The target is osmotically-inducible protein Y from Alphaproteobacteria: MPTRDVLIRFLAMSALAASIAGCDAIQGRETAAQYVDDTAITTKVKSQIFQEPTLSSTQISVETMQGTVQLSGFVDSPIKKEKAAQLARNVQGVREVRNDLVVR

The starting binder is a nanobody (VHH) of 120 residues: EVQLVESGGGLVQPGGSLTLSCAASGFTFSIKNMAWYRQAPGKKRELVAGVNNGEPFGYMDSVKGRFTISRDNAKNSVYLQMNSLRAEDTAVYYCAAKASISSDSNRLYWGQGTLVTVSS

Predicted complex (target, then binder):
């Protein structure tokens, strides 16, 4: 649980809300409510990165705007770049991950 | 083997202050990051604040401006100064340390926790 039917109904409702929120910041009410959650998302993403044993570089910056998480900074392999994005996606409330980490 | 020893928890009135301390010992690897987490009853453990070599990261929003994390690298110790305490700050506070065990791998260590109770 949840079943496929519950997931489909949640996705349909999320798609409608996401379309409204994604289409127009001037419609603002849903965006303003979700704006309050962005700081909590940022903290949770930072916590996941801190706890991950395979991320040896800690120069990862995390910022969240309206459920979109931006990762920036440096990692030393493509595997670590993808791991950081995976951790961000697993945080409740994240709608999108912009993975701008640079592999060096 | 690494030990993390927390201290400074206790009962305090709303608006009061506490300083939590955590000393790391038992050292075969350098400690890269230290952090404070907390777990309130019925809630998941959550990051309160973290610190790299001396630069704080990860302050949770509800504690910004009230809590200050700091680190003494010579003593491998991390501190959390908690001011303007509120009832919602009541939790078990855990010290955490991330230490490099190889160039590609780290290990996360946890203390046993110290209880902070904010109550009239």
């Amino acid at each position: 649980m949840p079943t496929r039917d519950v997931l489909i109904r949640f996705l349909a409702m999320s798609a409608l809300a996401a379309s409204i929120a994604g289409c127009d910041a001037i419609q603002g009410r849903e965006t303003a409510a979700q704006y309050v959650d962005d700081t909590a998302i940022t903290t949770k993403v930072k916590s996941q990165i801190f706890q991950e044993p395979t991320l040896s570089s800690t120069q990862i910056s995390v910022e969240t705007m309206q459920g979109t998480v931006q990762l920036s900074g440096f990692v030393d392999s493509p595997i670590k770049k993808e791991k950081a994005a995976q951790l961000a996606r697993n945080v409740q409330g994240v709608r999108e991950v912009r993975n701008d980490l640079v592999v060096r | 083997e690494v030990q993390l020893v927390e201290s400074g928890g206790g009962l305090v009135q709303p608006g009061g202050s506490l300083t939590l301390s955590c000393a790391a010992s038992g050292f075969t690897f350098s400690i890269k990051n230290m952090a404070w987490y907390r777990q309130a009853p019925g809630k998941k453990r959550e990051l309160v604040a973290g610190v790299n070599n001396g630069e704080p990261f990860g302050y949770m929003d509800s504690v910004k401006g009230r809590f200050t994390i700091s680190r003494d690298n010579a003593k491998n110790s991390v501190y959390l100064q908690m001011n303007s305490l509120r009832a919602e700050d009541t939790a078990v506070y855990y010290c955490a340390a991330k230490a490099s065990i190889s160039s590609d791998s780290n290990r996360l260590y946890w203390g046993q926790g110290t209880l902070v109770t904010v109550s009239s």

The site on the target combines helical residues (T39, T43, K46, S47, I49, F50, Q51 and K80) with loop residues (E52 through T58, and D76). Numbering runs sequentially along each chain and follows no antibody scheme. All structures and outcomes here are computed predictions, plausible but untested by experiment. Each round makes substitutions in the working design, the best binder so far.

## Round 1: Y59Q and L108N

The binder takes Y59Q in CDR2 and L108N in CDR3. The starting design has no reliable placement on the target, so neither old residue has assignable contacts. The variant is predicted to bind worse. It also lacks a dependable pose, leaving no contacts to explain the result, and both substitutions are dropped.

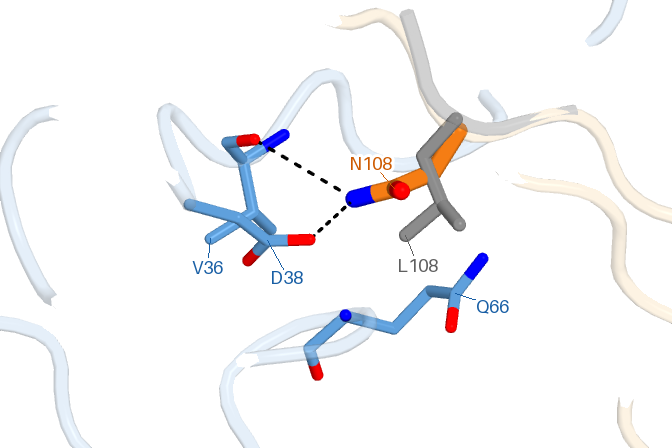
L108N near target V36, D38 and Q66, with the old binder laid onto the new pose, the old side chain gray, the new one orange and target residues blue. In every panel, a dashed line is a polar contact in that particular model; some don't hold up in repeat predictions, and the text doesn't count them.

## Round 2: A96W

A96W puts a bulky indole in place of a CDR3 methyl group whose partners are unknown. The modelled interface deteriorates. The binder's position is still uncertain, so no structural cause can be given, and the starting sequence remains the working design.

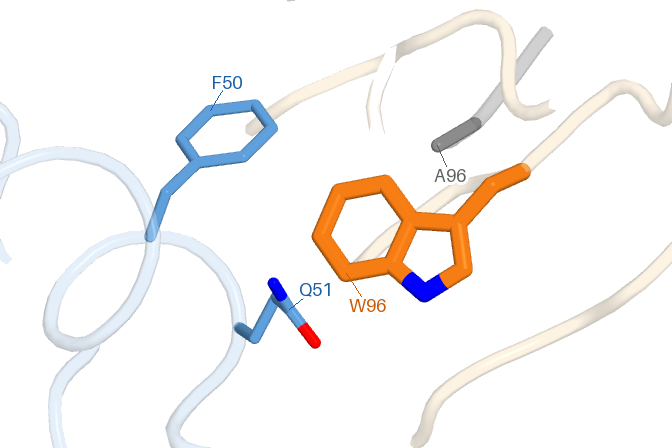
A96W with target F50 and Q51.

## Round 3: G58F

G58F adds an aromatic side chain in CDR2, where the glycine has no established contacts. The modelled interface improves. The binder now has a credible pose, with F58 against target T43 and K46. The ring probably covers the threonine methyl and the hydrocarbon stretch of the lysine, which glycine cannot do. G58F is carried forward.

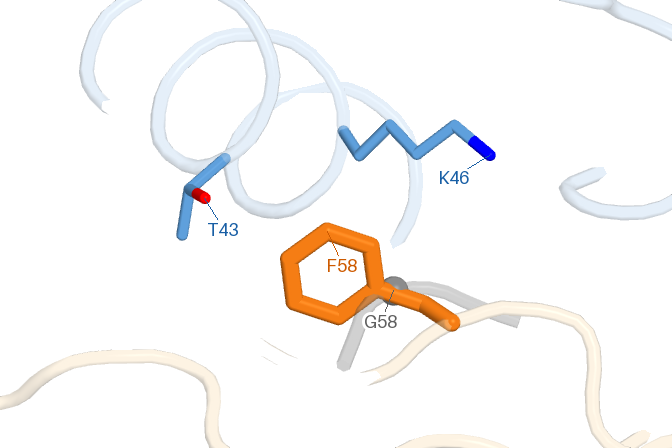
G58F with target T43 and K46.

## Round 4: K98Y and N106Y

K98Y and N106Y both fall in CDR3. K98 hydrogen-bonds to the backbone of target I49, F50, E52 and L55, bonds to S57 as well, and lies against F50. Binder N106 hydrogen-bonds to the backbone of target P53, partly through its own backbone.

Predicted binding is about the same. The pose differs, however, with Y98 against target Q51 and P53, and Y106 also on P53. Aromatic packing in the new arrangement may offset the lost hydrogen bonds. Neither substitution is kept.

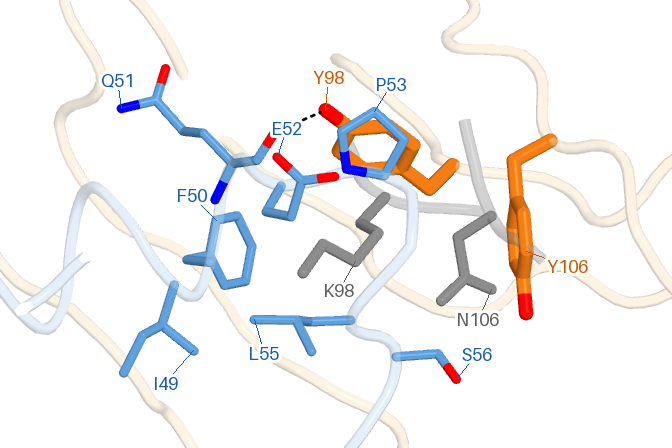
K98Y and N106Y with target I49 through P53, L55 and S56.

## Round 5: A96L

A96L enlarges a CDR3 alanine that now rests on target F50. The variant is predicted to bind worse and can no longer be placed reliably. Since tryptophan also did poorly here, the space beside F50 likely admits only a small side chain. A96 stays.

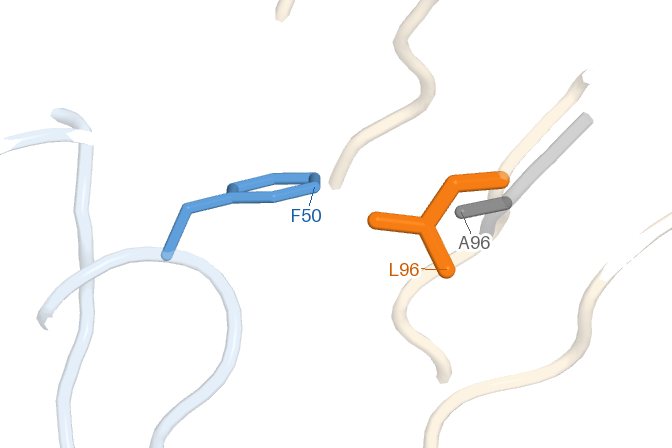
A96L with target F50.

## Round 6: A97Q, N106F and L108I

CDR3 receives A97Q, N106F and L108I. Beforehand, A97 grazes target F50, N106 hydrogen-bonds to the target P53 backbone, and L108 sits against target F50 and Q51.

This combination is predicted to bind better. F106 keeps the bond between backbones and spreads over target P53, T54, L55 and S56. Q97 still only grazes F50, and I108 retains Q51 alone. Elsewhere, binder Y37 gains a hydrogen bond to target Q51, while binder F57 leaves target S57. Broader coverage of the loop is a plausible cause, though no substitution is tested alone. All three enter the working design.

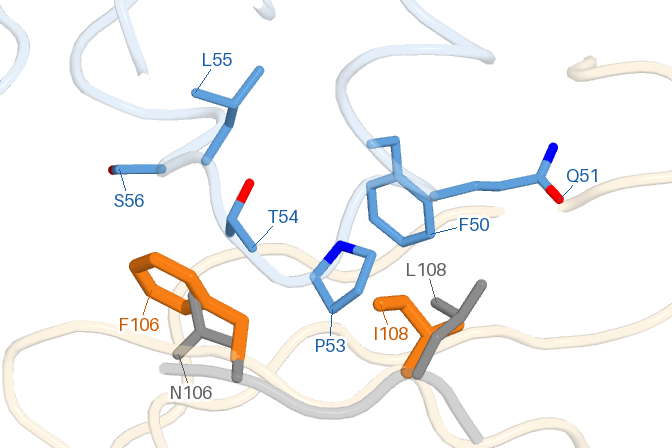
N106F and L108I with target F50, Q51 and P53 through S56.

## Round 7: N33F and D104P

N33F changes a CDR1 residue that leans on target F50. D104P changes a CDR3 aspartate that forms a salt bridge with target K80 but lies near the like charge of target D76.

The modelled interface deteriorates sharply, and no trustworthy pose remains. The ring may crowd F50, or proline may distort CDR3 while removing the salt bridge. These effects cannot be separated, and both substitutions are discarded.

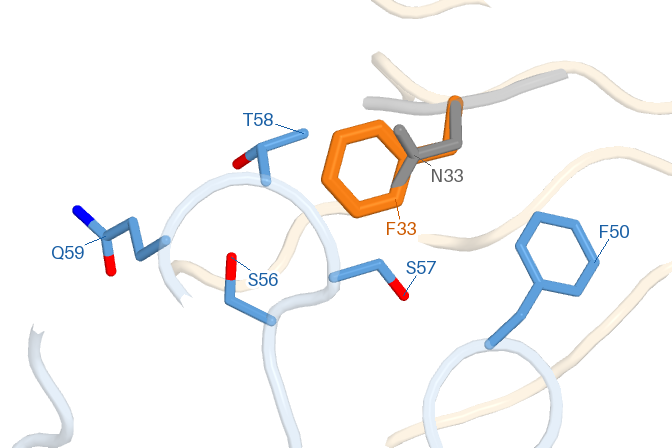
N33F with target F50 and S56 through Q59, the variant laid onto the earlier design's pose.

## Round 8: N33Q and Q97A

N33Q lengthens the amide that rests on target F50, and Q97A restores alanine at a position that hardly reaches F50. The modelled interface improves.

Q33 keeps F50, adds packing against target T58 and hydrogen-bonds to target S57. Binder F57 also settles against target F50, while A97 remains marginal. The extra methylene probably brings the amide within reach of the loop, although the reversion may contribute too. Both are carried forward.

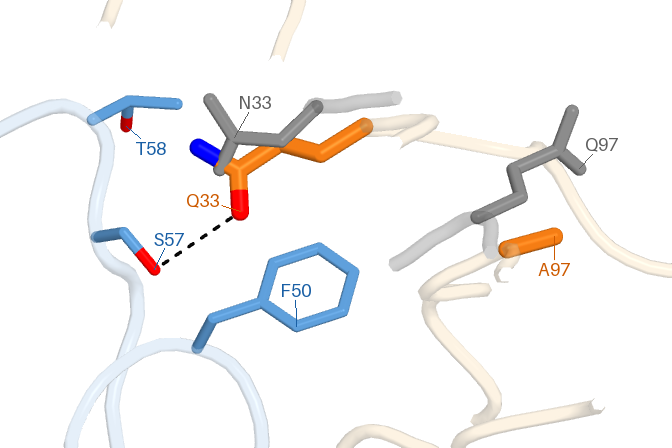
N33Q and Q97A with target F50, S57 and T58.

## Round 9: F57T

F57T alters a CDR2 residue that contacts target F50 and hydrogen-bonds through its backbone to target K46. Predicted binding is essentially unchanged. T57 only brushes K46, which suggests that the phenylalanine's contacts are dispensable. The working design keeps F57.

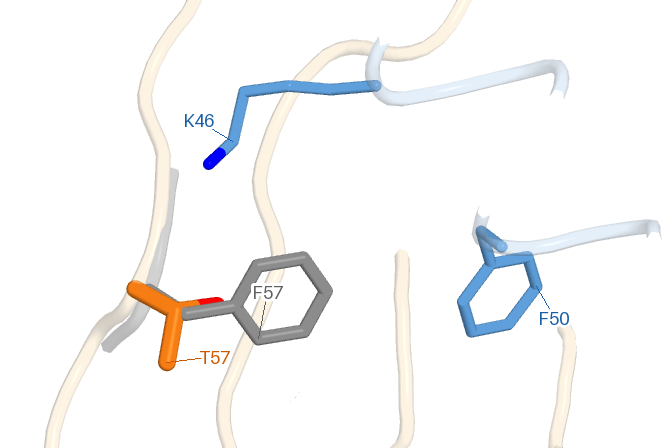
F57T with target K46 and F50.

## Round 10: F58Y, K98M and S105I

The substitutions are F58Y, K98M and S105I. F58 covers target T43 and K46. K98 lies along target F50 and bonds to the backbone of I49, F50, E52 and L55. S105, in CDR3, just reaches target P53.

The variant is predicted to bind far worse, and its placement becomes uncertain. Methionine cannot donate lysine's hydrogen bonds, making it a reasonable suspect, but the added hydroxyl at 58 or the bulk at 105 could also matter. None is retained.

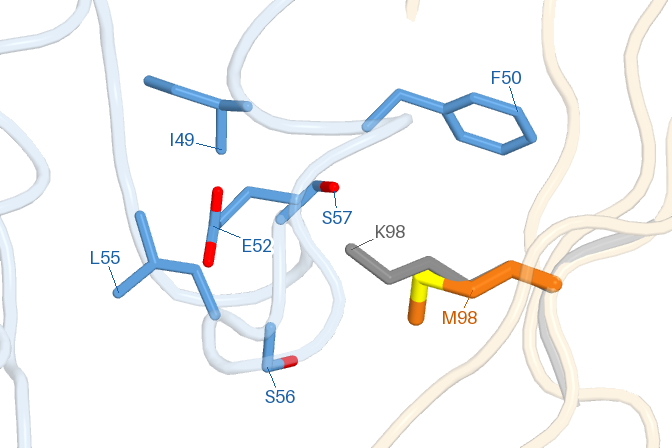
K98M with target I49, F50, E52 and L55 through S57, the variant laid onto the earlier design's pose.

## Round 11: K98Y

K98Y now comes alone, replacing the lysine that contacts target F50 and bonds to the surrounding backbone. The modelled interface deteriorates severely, leaving no dependable pose.

Lysine's ammonium group can serve several backbone carbonyls at once, an arrangement tyrosine probably cannot reproduce. The same substitution was tolerated in round 4, but alongside N106Y, in an earlier design and with a different pose. K98 stays.

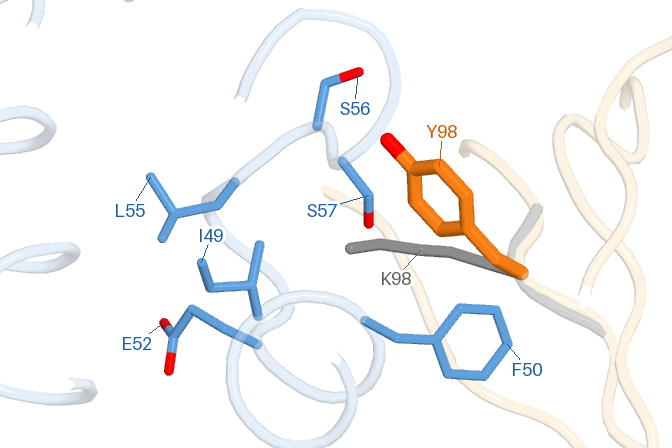
K98Y with target I49, F50, E52 and L55 through S57, the variant laid onto the earlier design's pose.

## Round 12: S105A

S105A removes the hydroxyl from a serine that skims target P53. The modelled interface holds steady. A105 makes the same faint contact, so the hydroxyl seems to add little. The substitution is not adopted.

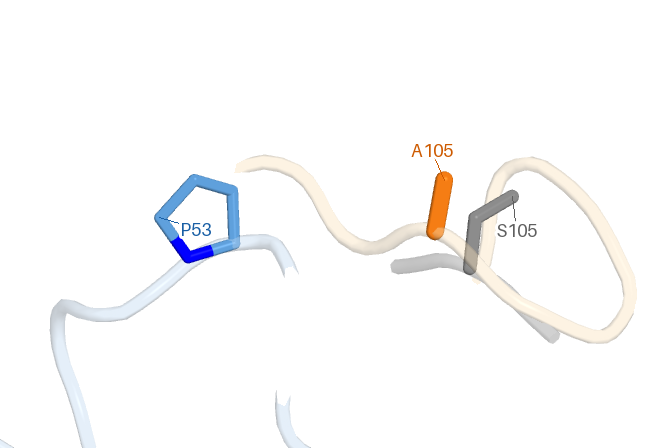
S105A with target P53.

## Round 13: F58N

F58N swaps the ring lying on target T43 and K46 for a small polar amide. The variant is predicted to bind much worse. N58 touches K46 but loses T43, and binder F57 comes away from target F50. Because F57 was replaceable in round 9, the likelier cause is reduced nonpolar coverage of the helix at position 58, in agreement with round 3. F58 is retained.

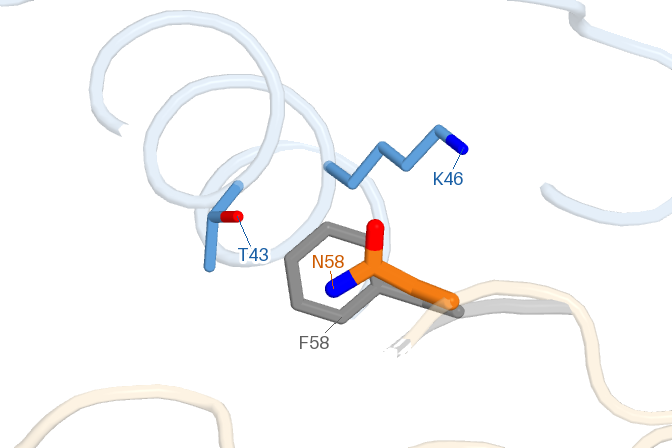
F58N with target T43 and K46, the old binder laid onto the new pose.

## Round 14: S105G

S105G removes the whole side chain from the serine at the edge of target P53. There is no appreciable change in predicted binding. G105 is just as peripheral, and serine, alanine and glycine appear interchangeable here. The working design keeps S105.

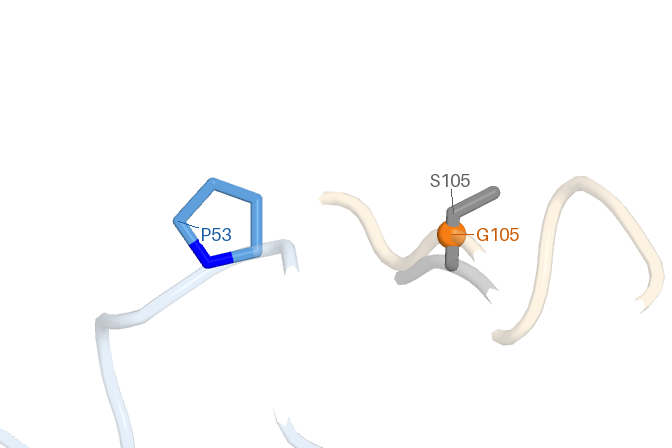
S105G with target P53.

## Round 15: N52S and I108F

N52S shortens a CDR2 residue in glancing contact with target T58, and I108F enlarges one that rests on target Q51. The modelled interface deteriorates greatly.

S52 remains marginal. F108 reaches both target F50 and Q51, but binder A96 loses F50 and binder W110 loses Q51. The larger ring may displace its neighbours, although a cost from N52S cannot be excluded. Both are dropped.

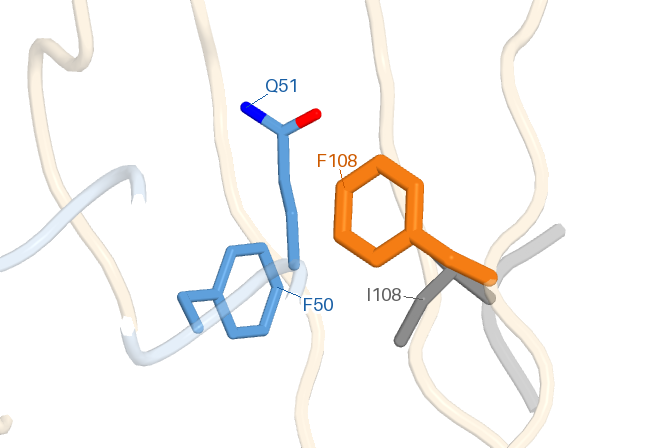
I108F with target F50 and Q51.

## Round 16: Q33I and F58Q

Q33I replaces the glutamine that contacts target F50 and T58 and hydrogen-bonds to target S57. F58Q replaces the ring on target T43 and K46.

The pair is predicted to bind far worse, with no reliable pose. Isoleucine has no side-chain group for hydrogen bonding, and glutamine at 58 resembles the unfavorable asparagine, so either or both could be responsible. Neither is kept.

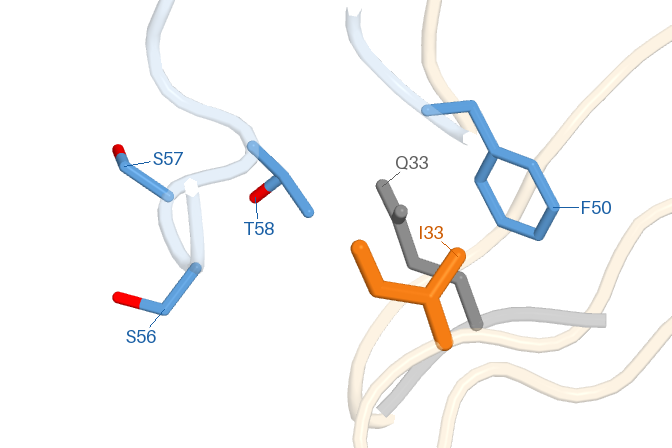
Q33I with target F50, S56, S57 and T58.

## The resulting design

The best design overall is the one from round 8: EVQLVESGGGLVQPGGSLTLSCAASGFTFSIKQMAWYRQAPGKKRELVAGVNNGEPFFYMDSVKGRFTISRDNAKNSVYLQMNSLRAEDTAVYYCAAKASISSDSFRIYWGQGTLVTVSS

It differs from the start by N33Q, G58F, N106F and L108I. It is predicted to bind far better than the starting nanobody, and its interface is modelled with moderate confidence.

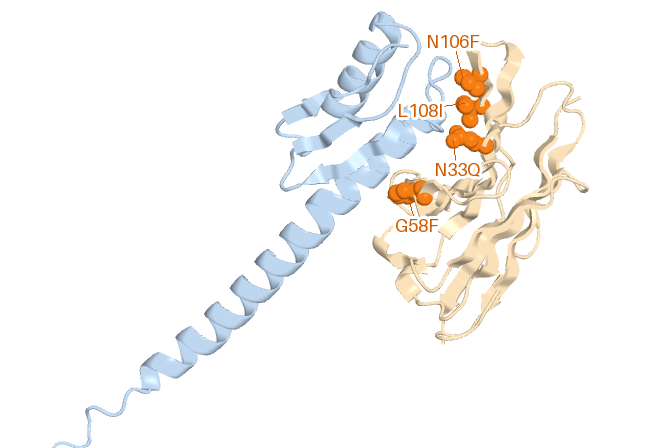
The whole final complex, with the target pale blue, the binder pale orange and side chains that differ from the start as orange spheres.

## What this target wants from a binder

The predictions favor a binder that surrounds target F50 while holding both the helix and the loop that follows it. Binder Q33, A35, Y37, F57, A96 and K98 all meet that ring. In this pose, position 96 is best kept small, and position 98 favors lysine, which can bond to the target backbone where the helix ends.

Along the helix, the clearest preference is for phenylalanine at binder position 58, covering target T43 and K46. The framework also takes part, though it was never varied: Y37 hydrogen-bonds to target S47 and Q51, L47 lies against target K46 and S47, D61 meets target T39, and W110 meets target Q51.

Along the loop, the favored design has glutamine at 33 reaching target S57 and T58, and phenylalanine at 106 across target P53, L55 and S56. Nearby, isoleucine at 108 rests on target Q51. These preferences are less certain because each arrived with other substitutions. Binder position 57 tolerates threonine, and 105 tolerates alanine or glycine.

The predictions argue against bulk at binder position 96, glycine or a polar amide at 58, and replacing K98 with tyrosine alone. Phenylalanine or isoleucine at 33, proline at 104 and phenylalanine at 108 also merit caution, although each was seen only in a combination predicted to bind far worse.